Interviewer: The target is the RteC protein from Odoribacteraceae.

Target sequence: MIEDEWLLFHERKDNPVRFQKNEEKKVLVYWQTENVQTKVMELLIGFEALGEFYSPTGKLLEFCELVAIAEQVLGIRIKNFRQLKSRVLKRYKEETVLDQMEKLIERLRVQVYK

Starting minibinder: PSALEMFIMMVEAYKARLESLKNIIENSPSSPNDPEKIEVLKAADEPLSWAEDLLDILYEMKEAEEAANS

The two are predicted to dock like this:
Amino acid sequence: MIEDEWLLFHERKDNPVRFQKNEEKKVLVYWQTENVQTKVMELLIGFEALGEFYSPTGKLLEFCELVAIAEQVLGIRIKNFRQLKSRVLKRYKEETVLDQMEKLIERLRVQVYK
Amino acid sequence: PSALEMFIMMVEAYKARLESLKNIIENSPSSPNDPEKIEVLKAADEPLSWAEDLLDILYEMKEAEEAANS
């Protein structure tokens, strides 16, 4: 019943009107690839891994709070974000890019000390 | 700070951390041909590119917000 809305969106994306370059919100429409929710999820997992963002009460922001901030700012909705988070982590074998980089740095430090 | 400002700060911190780690790996004494070094540095390129693109969008949103509040 609604499967054709995705095709209609893609067809309109291929034919933008140049007179509308002043409308900043249309930049987000053109940024919306098939994997935009996945890309936002990758960033949110990175934010969680940083462990540097606190609420006014001094408690580390929970992942659901990070999702809510992104949804509010970007004007998007990430339904089933726990399921999406799991799929993204499986793509990286449960390790973020930050984790991979830090593990490599530690391995290199051990080699130098030998 | 607004939600937009907080989110910008988060993306900036994430990008800065990736750049810092990339620099440490690039300047490590190991061989530049180390396969793990090449693979990990290559894996960092996509998240950095996305963070930069997102920041461009967020800065434009902040400018529009400030103009509307003038």
């Amino acid at each position: 019943m609604i499967e054709d809305e995705w095709l209609l969106f893609h067809e309109r994306k291929d034919n933008p009107v140049r007179f509308q370059k002043n409308e900043e919100k249309k930049v987000l429409v053109y940024w919306q690839t098939e994997n935009v929710q996945t890309k936002v999820m990758e960033l949110l997992i990175g934010f969680e891994a940083l462990g540097e963002f606190y609420s006014p009460t001094g408690k580390l922001l929970e992942f659901c709070e990070l999702v809510a901030i992104a949804e509010q700012v970007l004007g998007i909705r990430i339904k089933n974000f726990r399921q999406l988070k799991s799929r993204v982590l499986k793509r990286y074998k449960e390790e973020t890019v930050l984790d991979q980089m830090e593990k490599l740095i530690e391995r290199l430090r051990v080699q130098v000390y030998k | 700070p607004s939600a937009l400002e907080m989110f910008i700060m988060m993306v900036e911190a994430y990008k800065a951390r990736l750049e810092s780690l990339k620099n440490i790996i690039e300047n490590s004494p190991s061989s530049p041909n180390d396969p793990e070094k090449i693979e990990v540095l290559k894996a960092a390129d996509e998240p950095l590119s996305w963070a930069e693109d997102l920041l461009d969008i967020l800065y434009e949103m902040k400018e529009a917000e400030e103009a509307a509040n003038s």

Designer: Every structure and every effect on binding discussed here is a computed prediction, not a measurement.

Interviewer: What does M6→L/V11→K/K22→L/I57→L do to the binder?

Designer: It comes out far behind the starting design in the prediction. L6 and L22 settle against the target's I69 and M101, and L57 adds V29 and Y30 to the old contact with W31. But binder position 11, a valine against the target's F47, now holds a lysine against F47 and L43. A charge on that greasy surface may outweigh the added packing, though no substitution is isolated.

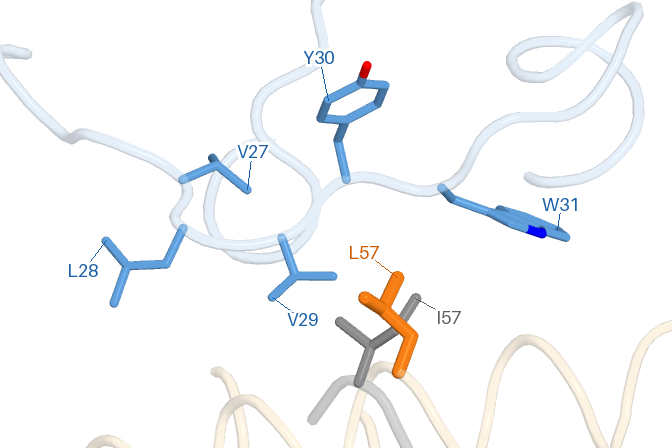
I57→L near the target's V29, Y30 and W31, with the old side chain gray, the new one orange and target residues blue. The close-ups each come from a single predicted structure, whose polar contacts are dashed; only those that persist from model to model count as bonds in the text.

Interviewer: How about L4→A/F7→K/R17→S/M61→Y?

Designer: That ranks far lower, with no reliable placement of the binder. In the starting design, F7 of the first helix fills a hydrophobic patch made by the target's F47, I69, A70, V73 and L74, while R17 forms salt bridges with its E52 and E102. Lysine suits that patch poorly and serine cannot form salt bridges, so either could be responsible.

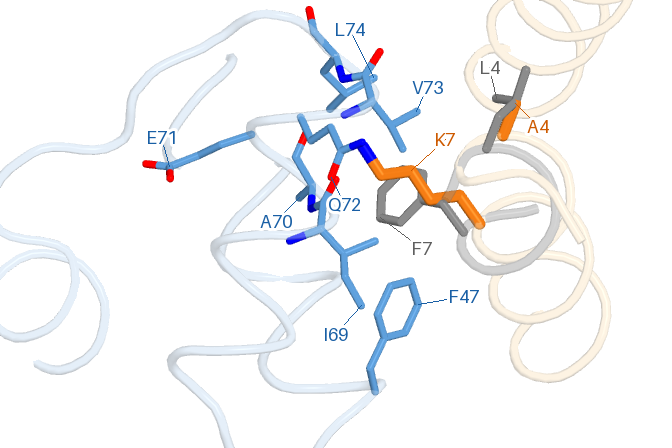
F7→K and L4→A laid onto the earlier pose, near the target's F47, I69, V73 and L74.

Interviewer: And A3→P/I25→L/P47→M?

Designer: It is predicted to weaken binding greatly, and the binder shifts. Position 25 leaves the target's M101, L104 and I105 for Q111, while the binder's M47 moves onto L98, M101 and L104. Binder R17 loses its bridge to E102 and ends up near the target's R109, a like charge. The contacts don't reveal which substitution drives the move.

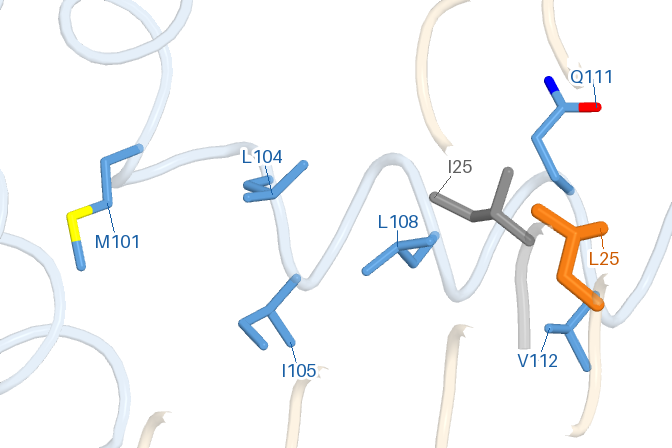
I25→L with the target's M101, L104, I105 and Q111.

Interviewer: What happens with F7→V/K37→E/P47→A/L58→F?

Designer: The calculation strongly disfavors it and gives no trustworthy arrangement. Binder positions 37, 47 and 58 only graze the target in the starting design, so the main contact altered is F7's. Valine covers less of that patch, but the other substitutions could matter just as much.

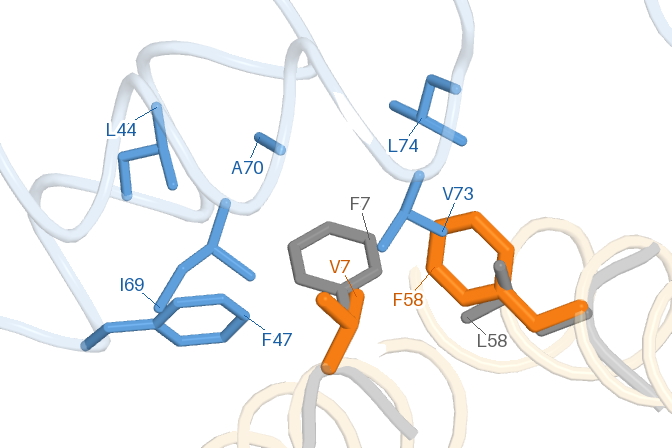
F7→V and L58→F laid onto the earlier pose, near the target's F47, V73 and L74.

Interviewer: Where does Y14→A/K22→Y/S28→D/K37→Q land?

Designer: Far behind in the prediction, with the binding position again uncertain. The binder's Y14 lies across the target's L43, G46, F47, L50 and L98. Glycine has no side chain, which leaves room for a ring to lie close, and alanine would leave that space empty. This seems the likeliest cause, since the other positions are peripheral.

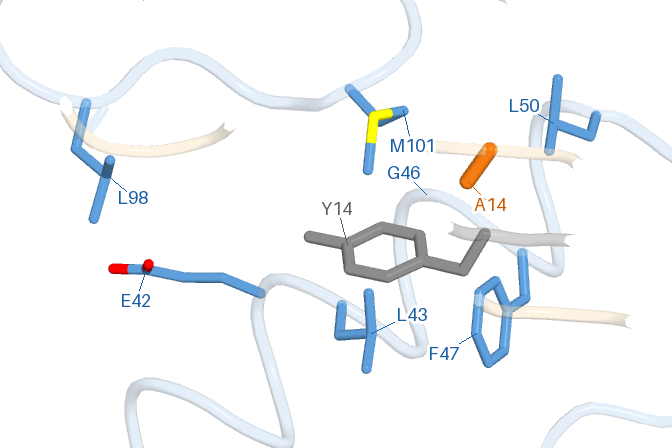
Y14→A with the target's L43, G46, F47, L50 and L98.

Interviewer: Take F7→H/L21→V/S28→A/L58→A.

Designer: It ranks level with the starting design, which remains the current lead. H7 keeps only the target's V73, and A58 has no consistent contact. V21 trades E102 for L98 while holding M101 and I105, and A28 in the binder's loop rests on L108. Gains elsewhere may compensate, but full coverage of the patch by position 7 is evidently dispensable in this combination.

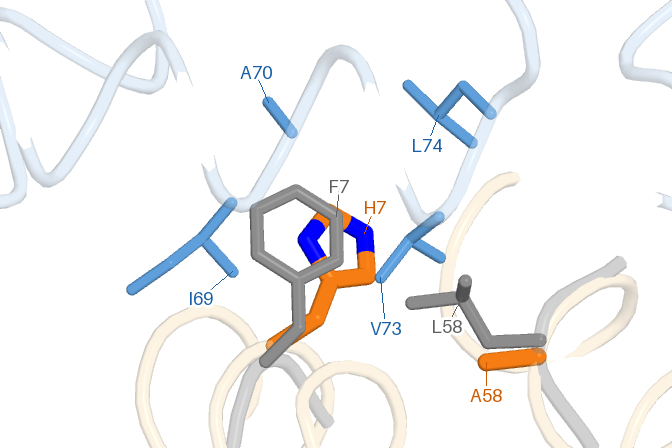
F7→H and L58→A near the target's I69, A70, V73 and L74, with the old binder laid onto the new pose.

Interviewer: What about F7→Y/L18→Q/K22→I/S30→P?

Designer: Predicted binding is essentially unchanged. Y7 preserves the phenylalanine's contacts, as a similar ring might. Q18 still meets the target's L98, I22 only brushes M101, and P30 moves closer against L108 without any net benefit.

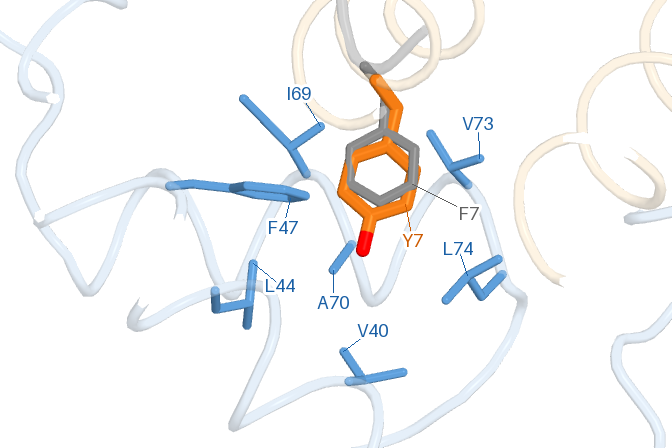
F7→Y among the target's F47, I69, A70, V73 and L74.

Interviewer: And L21→T/I25→L/S30→T?

Designer: The calculation has no real preference. T21 touches the target's L98 and M101, giving up E102 and I105, and T30 leans on L108. L25 keeps the isoleucine's contacts with M101, L104 and I105, so leucine there need not displace the binder as happened alongside P3 and M47.

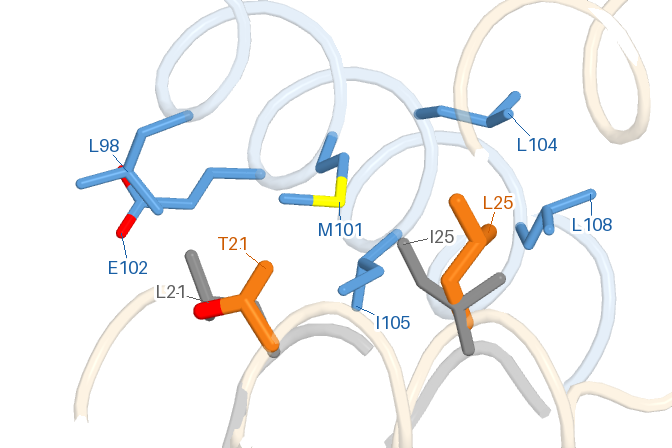
L21→T and I25→L with the target's L98, M101, L104 and I105.

Interviewer: How does V11→W/Y14→K/L21→M/E46→D fare?

Designer: It is predicted to destabilize the complex severely, leaving no dependable model of the interface. Lysine replaces the binder's Y14 ring with a flexible, charged chain, and tryptophan may crowd the target's F47, where V11 sat. Both look more disruptive than putting methionine at position 21, though I can't separate them.

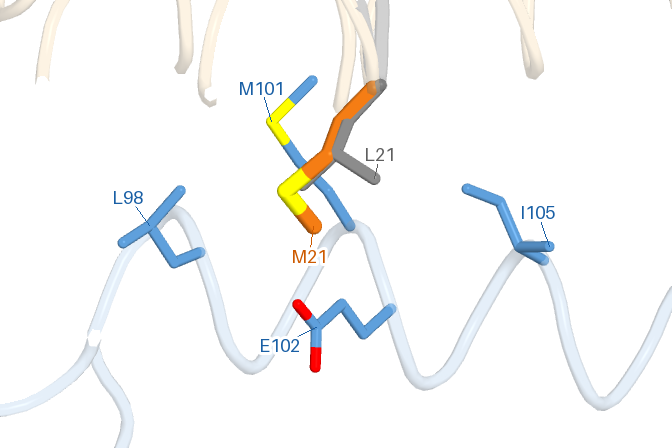
L21→M laid onto the earlier pose, near the target's L98, M101, E102 and I105.

Interviewer: What of L4→M/Y14→H/L21→N/I57→L?

Designer: It ranks lower. H14 stays on the target's L43, G46 and F47 but misses L50 and L98, and N21 retains M101 and I105 while losing E102. M4 gains V73, and L57 adds V29. I infer that the smaller, more polar ring only partly replaces tyrosine, although the polar N21 may contribute.

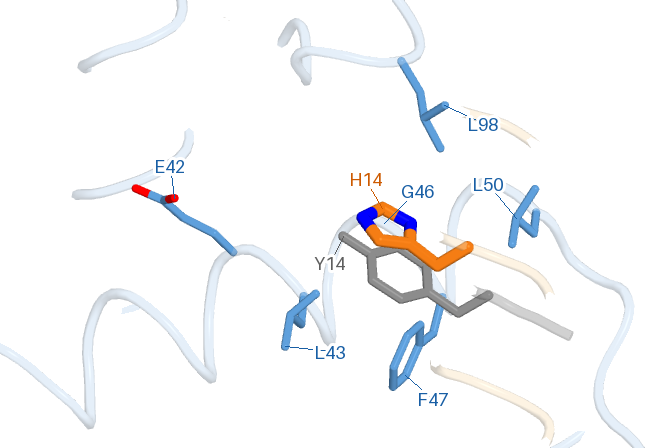
Y14→H with the target's L43, G46, F47, L50 and L98.

Interviewer: Consider L18→F/A44→E/L54→H.

Designer: That is heavily disfavored by the calculation, and the binder finds no convincing position. In the current lead, L18, A44 and L54 touch the target's L98, M101 and W31, respectively. The substitutions bring bulk, charge and polarity to these nonpolar contacts, and any could be costly.

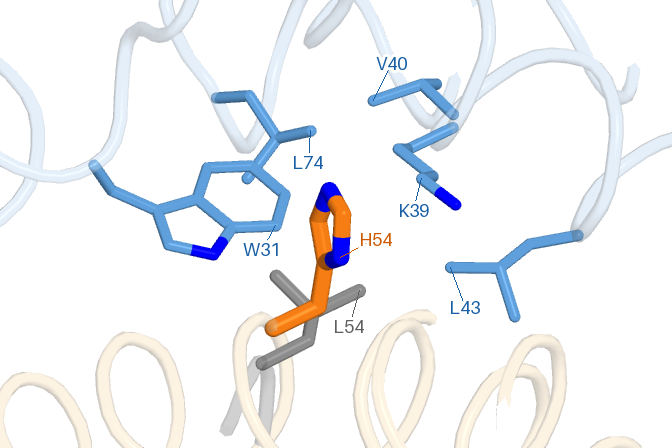
L54→H laid onto the earlier pose, near the target's W31, L43 and L74.

Interviewer: And L21→T/I25→L/E46→D/W50→F?

Designer: It comes out ahead in the prediction and becomes the current lead, with all four substitutions carried forward. In the second helix, W50 lay against the target's K39, whereas F50 reaches W31 and V40 too. D46 makes no lasting contact. T21 and L25 sit as they did in the neutral candidate with T30, which points toward the smaller ring fitting better, although F50 is not isolated.

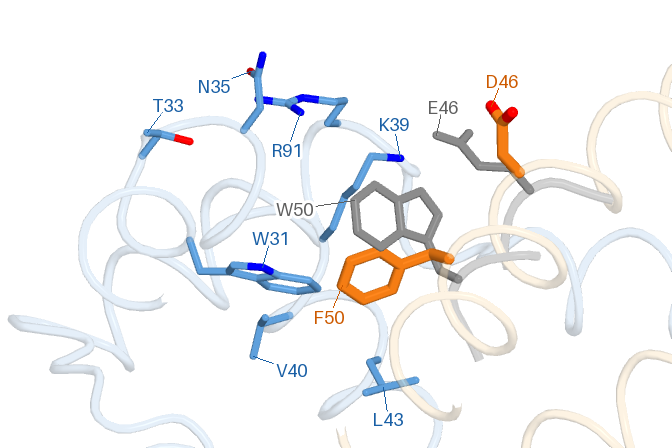
W50→F and E46→D with the target's W31, K39, V40 and R91.

Interviewer: What does E36→R/A43→G/K62→L/E63→F do?

Designer: It ranks about the same as the current lead and is not kept. R36 stays against the target's L104 but loses the salt bridge to R107, and G43 largely lets go of V97. Binder positions 62 and 63 remain off the interface. That salt bridge seems to count for little, perhaps because water competes for it.

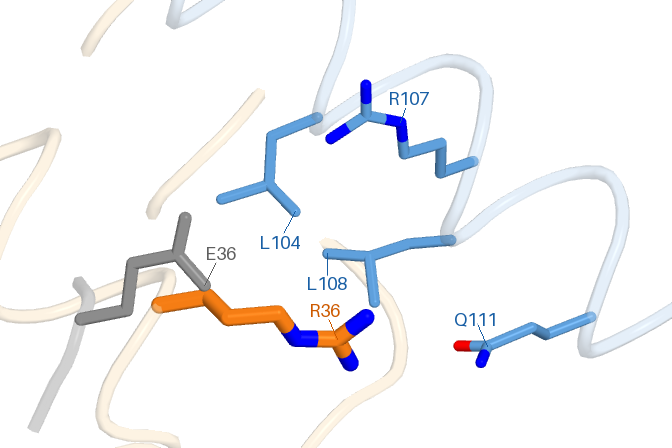
E36→R near the target's L104 and R107.

Interviewer: How about A3→P/Y14→R/D53→G/D56→E?

Designer: Binding is predicted to weaken sharply. R14 lies along the target's G46, F47, L50 and L98 but loses L43, placing a charge on a nonpolar surface. P3 touches Q72, as in the earlier candidate that shifted, so it is also suspect. Binder positions 53 and 56 have no stable contacts, though glycine could loosen the second helix.

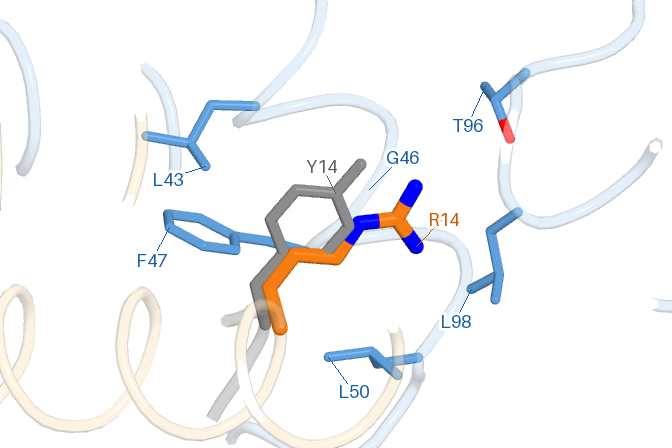
Y14→R with the target's L43, G46, F47, L50 and L98.

Interviewer: What happens with S28→V/A43→R/P47→M?

Designer: It is predicted to stabilize the complex, so all three substitutions join the current lead. Where the binder's A43 touched only V97, R43 lies along the target's Y92, T96, V97 and Q100. It also forms a salt bridge with E42 and hydrogen bonds to Q100 and the E95 backbone, using both its long stem and its charged tip.

The binder's M47 moves from V97 to E42, and replacing proline may steady the helix. V28, where serine only skimmed L108, now presses on I105 and L108. Arginine's network is the most striking change, but the credit may be shared.

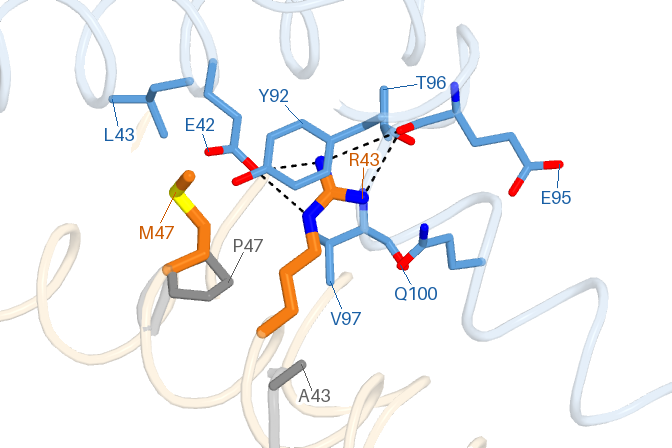
A43→R and P47→M with the target's E42, Y92, E95, T96, V97 and Q100.

Interviewer: And L4→R/V11→D/I24→F?

Designer: That falls far behind the current lead in the prediction. R4 still only grazes the target's V73, F24 keeps I105, and the binder's R43 loses packing against T96 and Q100. D11 puts a carboxylate against F47. Lysine at position 11 also came with a large drop, suggesting that this site dislikes either charge.

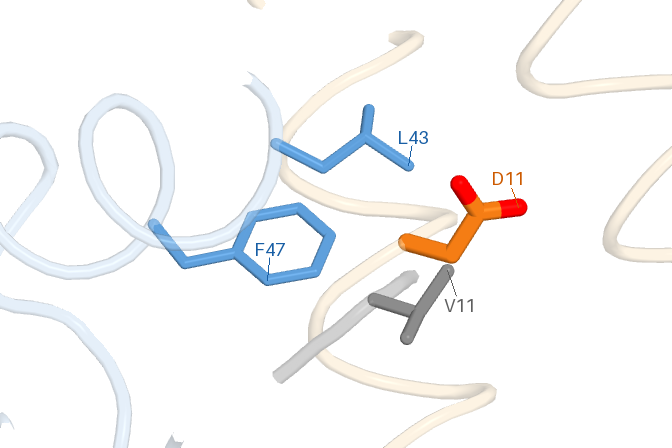
V11→D beside the target's L43 and F47.

Interviewer: Where does D34→H/E36→D/L54→I land?

Designer: It ranks alongside the current lead, which stays as it is. H34 in the loop gains packing on the target's L108, D36 preserves both the L104 contact and the R107 salt bridge, and I54 still meets W31. The interface largely keeps its chemistry, which fits the flat result.

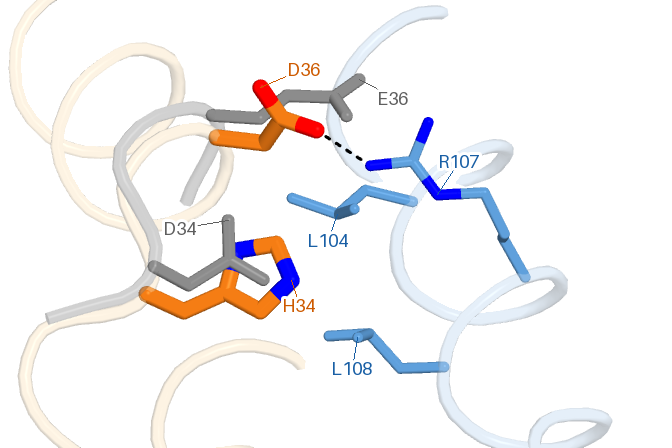
E36→D and D34→H with the target's L104, R107 and L108.

Interviewer: Which design is best overall?

Designer: The one carrying L21→T/I25→L/S28→V/A43→R/E46→D/P47→M/W50→F. It ranks far higher than the starting design, and its interface is predicted with confidence.

Final sequence: PSALEMFIMMVEAYKARLESTKNILENVPSSPNDPEKIEVLKRADDMLSFAEDLLDILYEMKEAEEAANS

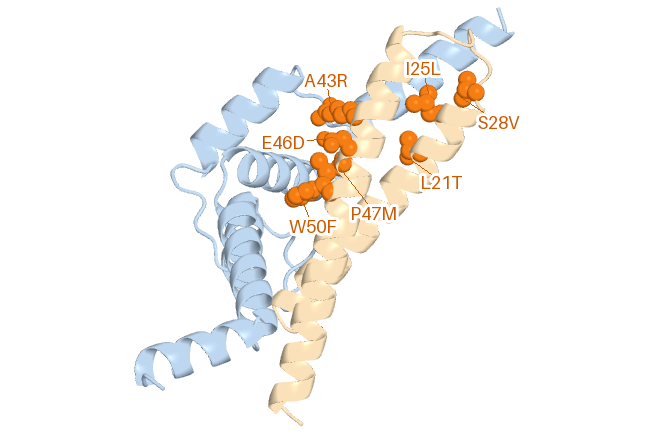
The whole final complex, with the target pale blue, the binder pale orange and side chains that differ from the start as orange spheres.

Interviewer: What does this target want from a binder?

Designer: The predictions favor broad nonpolar coverage plus a well-placed polar network, though the grouped substitutions make each preference an inference. On the binder's first helix, they favor tyrosine at 14 over the target's L43, G46, F47 and L50, and a small hydrophobic residue at 11 against F47. Position 7 accommodates phenylalanine, tyrosine or histidine near V73. The best design also keeps R17 paired with the target's E52, and uses T21, L25 and V28 to cover the stretch from L98 to L108.

On the second helix, they favor arginine at 43 reaching the target's E42, E95 backbone and Q100, accompanied by methionine at 47. Phenylalanine at 50 and aliphatic residues at 54 and 57 cover W31, while alanine at 44 sits against M101. Position 36 tolerates either charge.

The predictions argue against charged residues at binder positions 7, 11, 14 and 44, against shrinking the ring at 14, and more tentatively against proline at 3.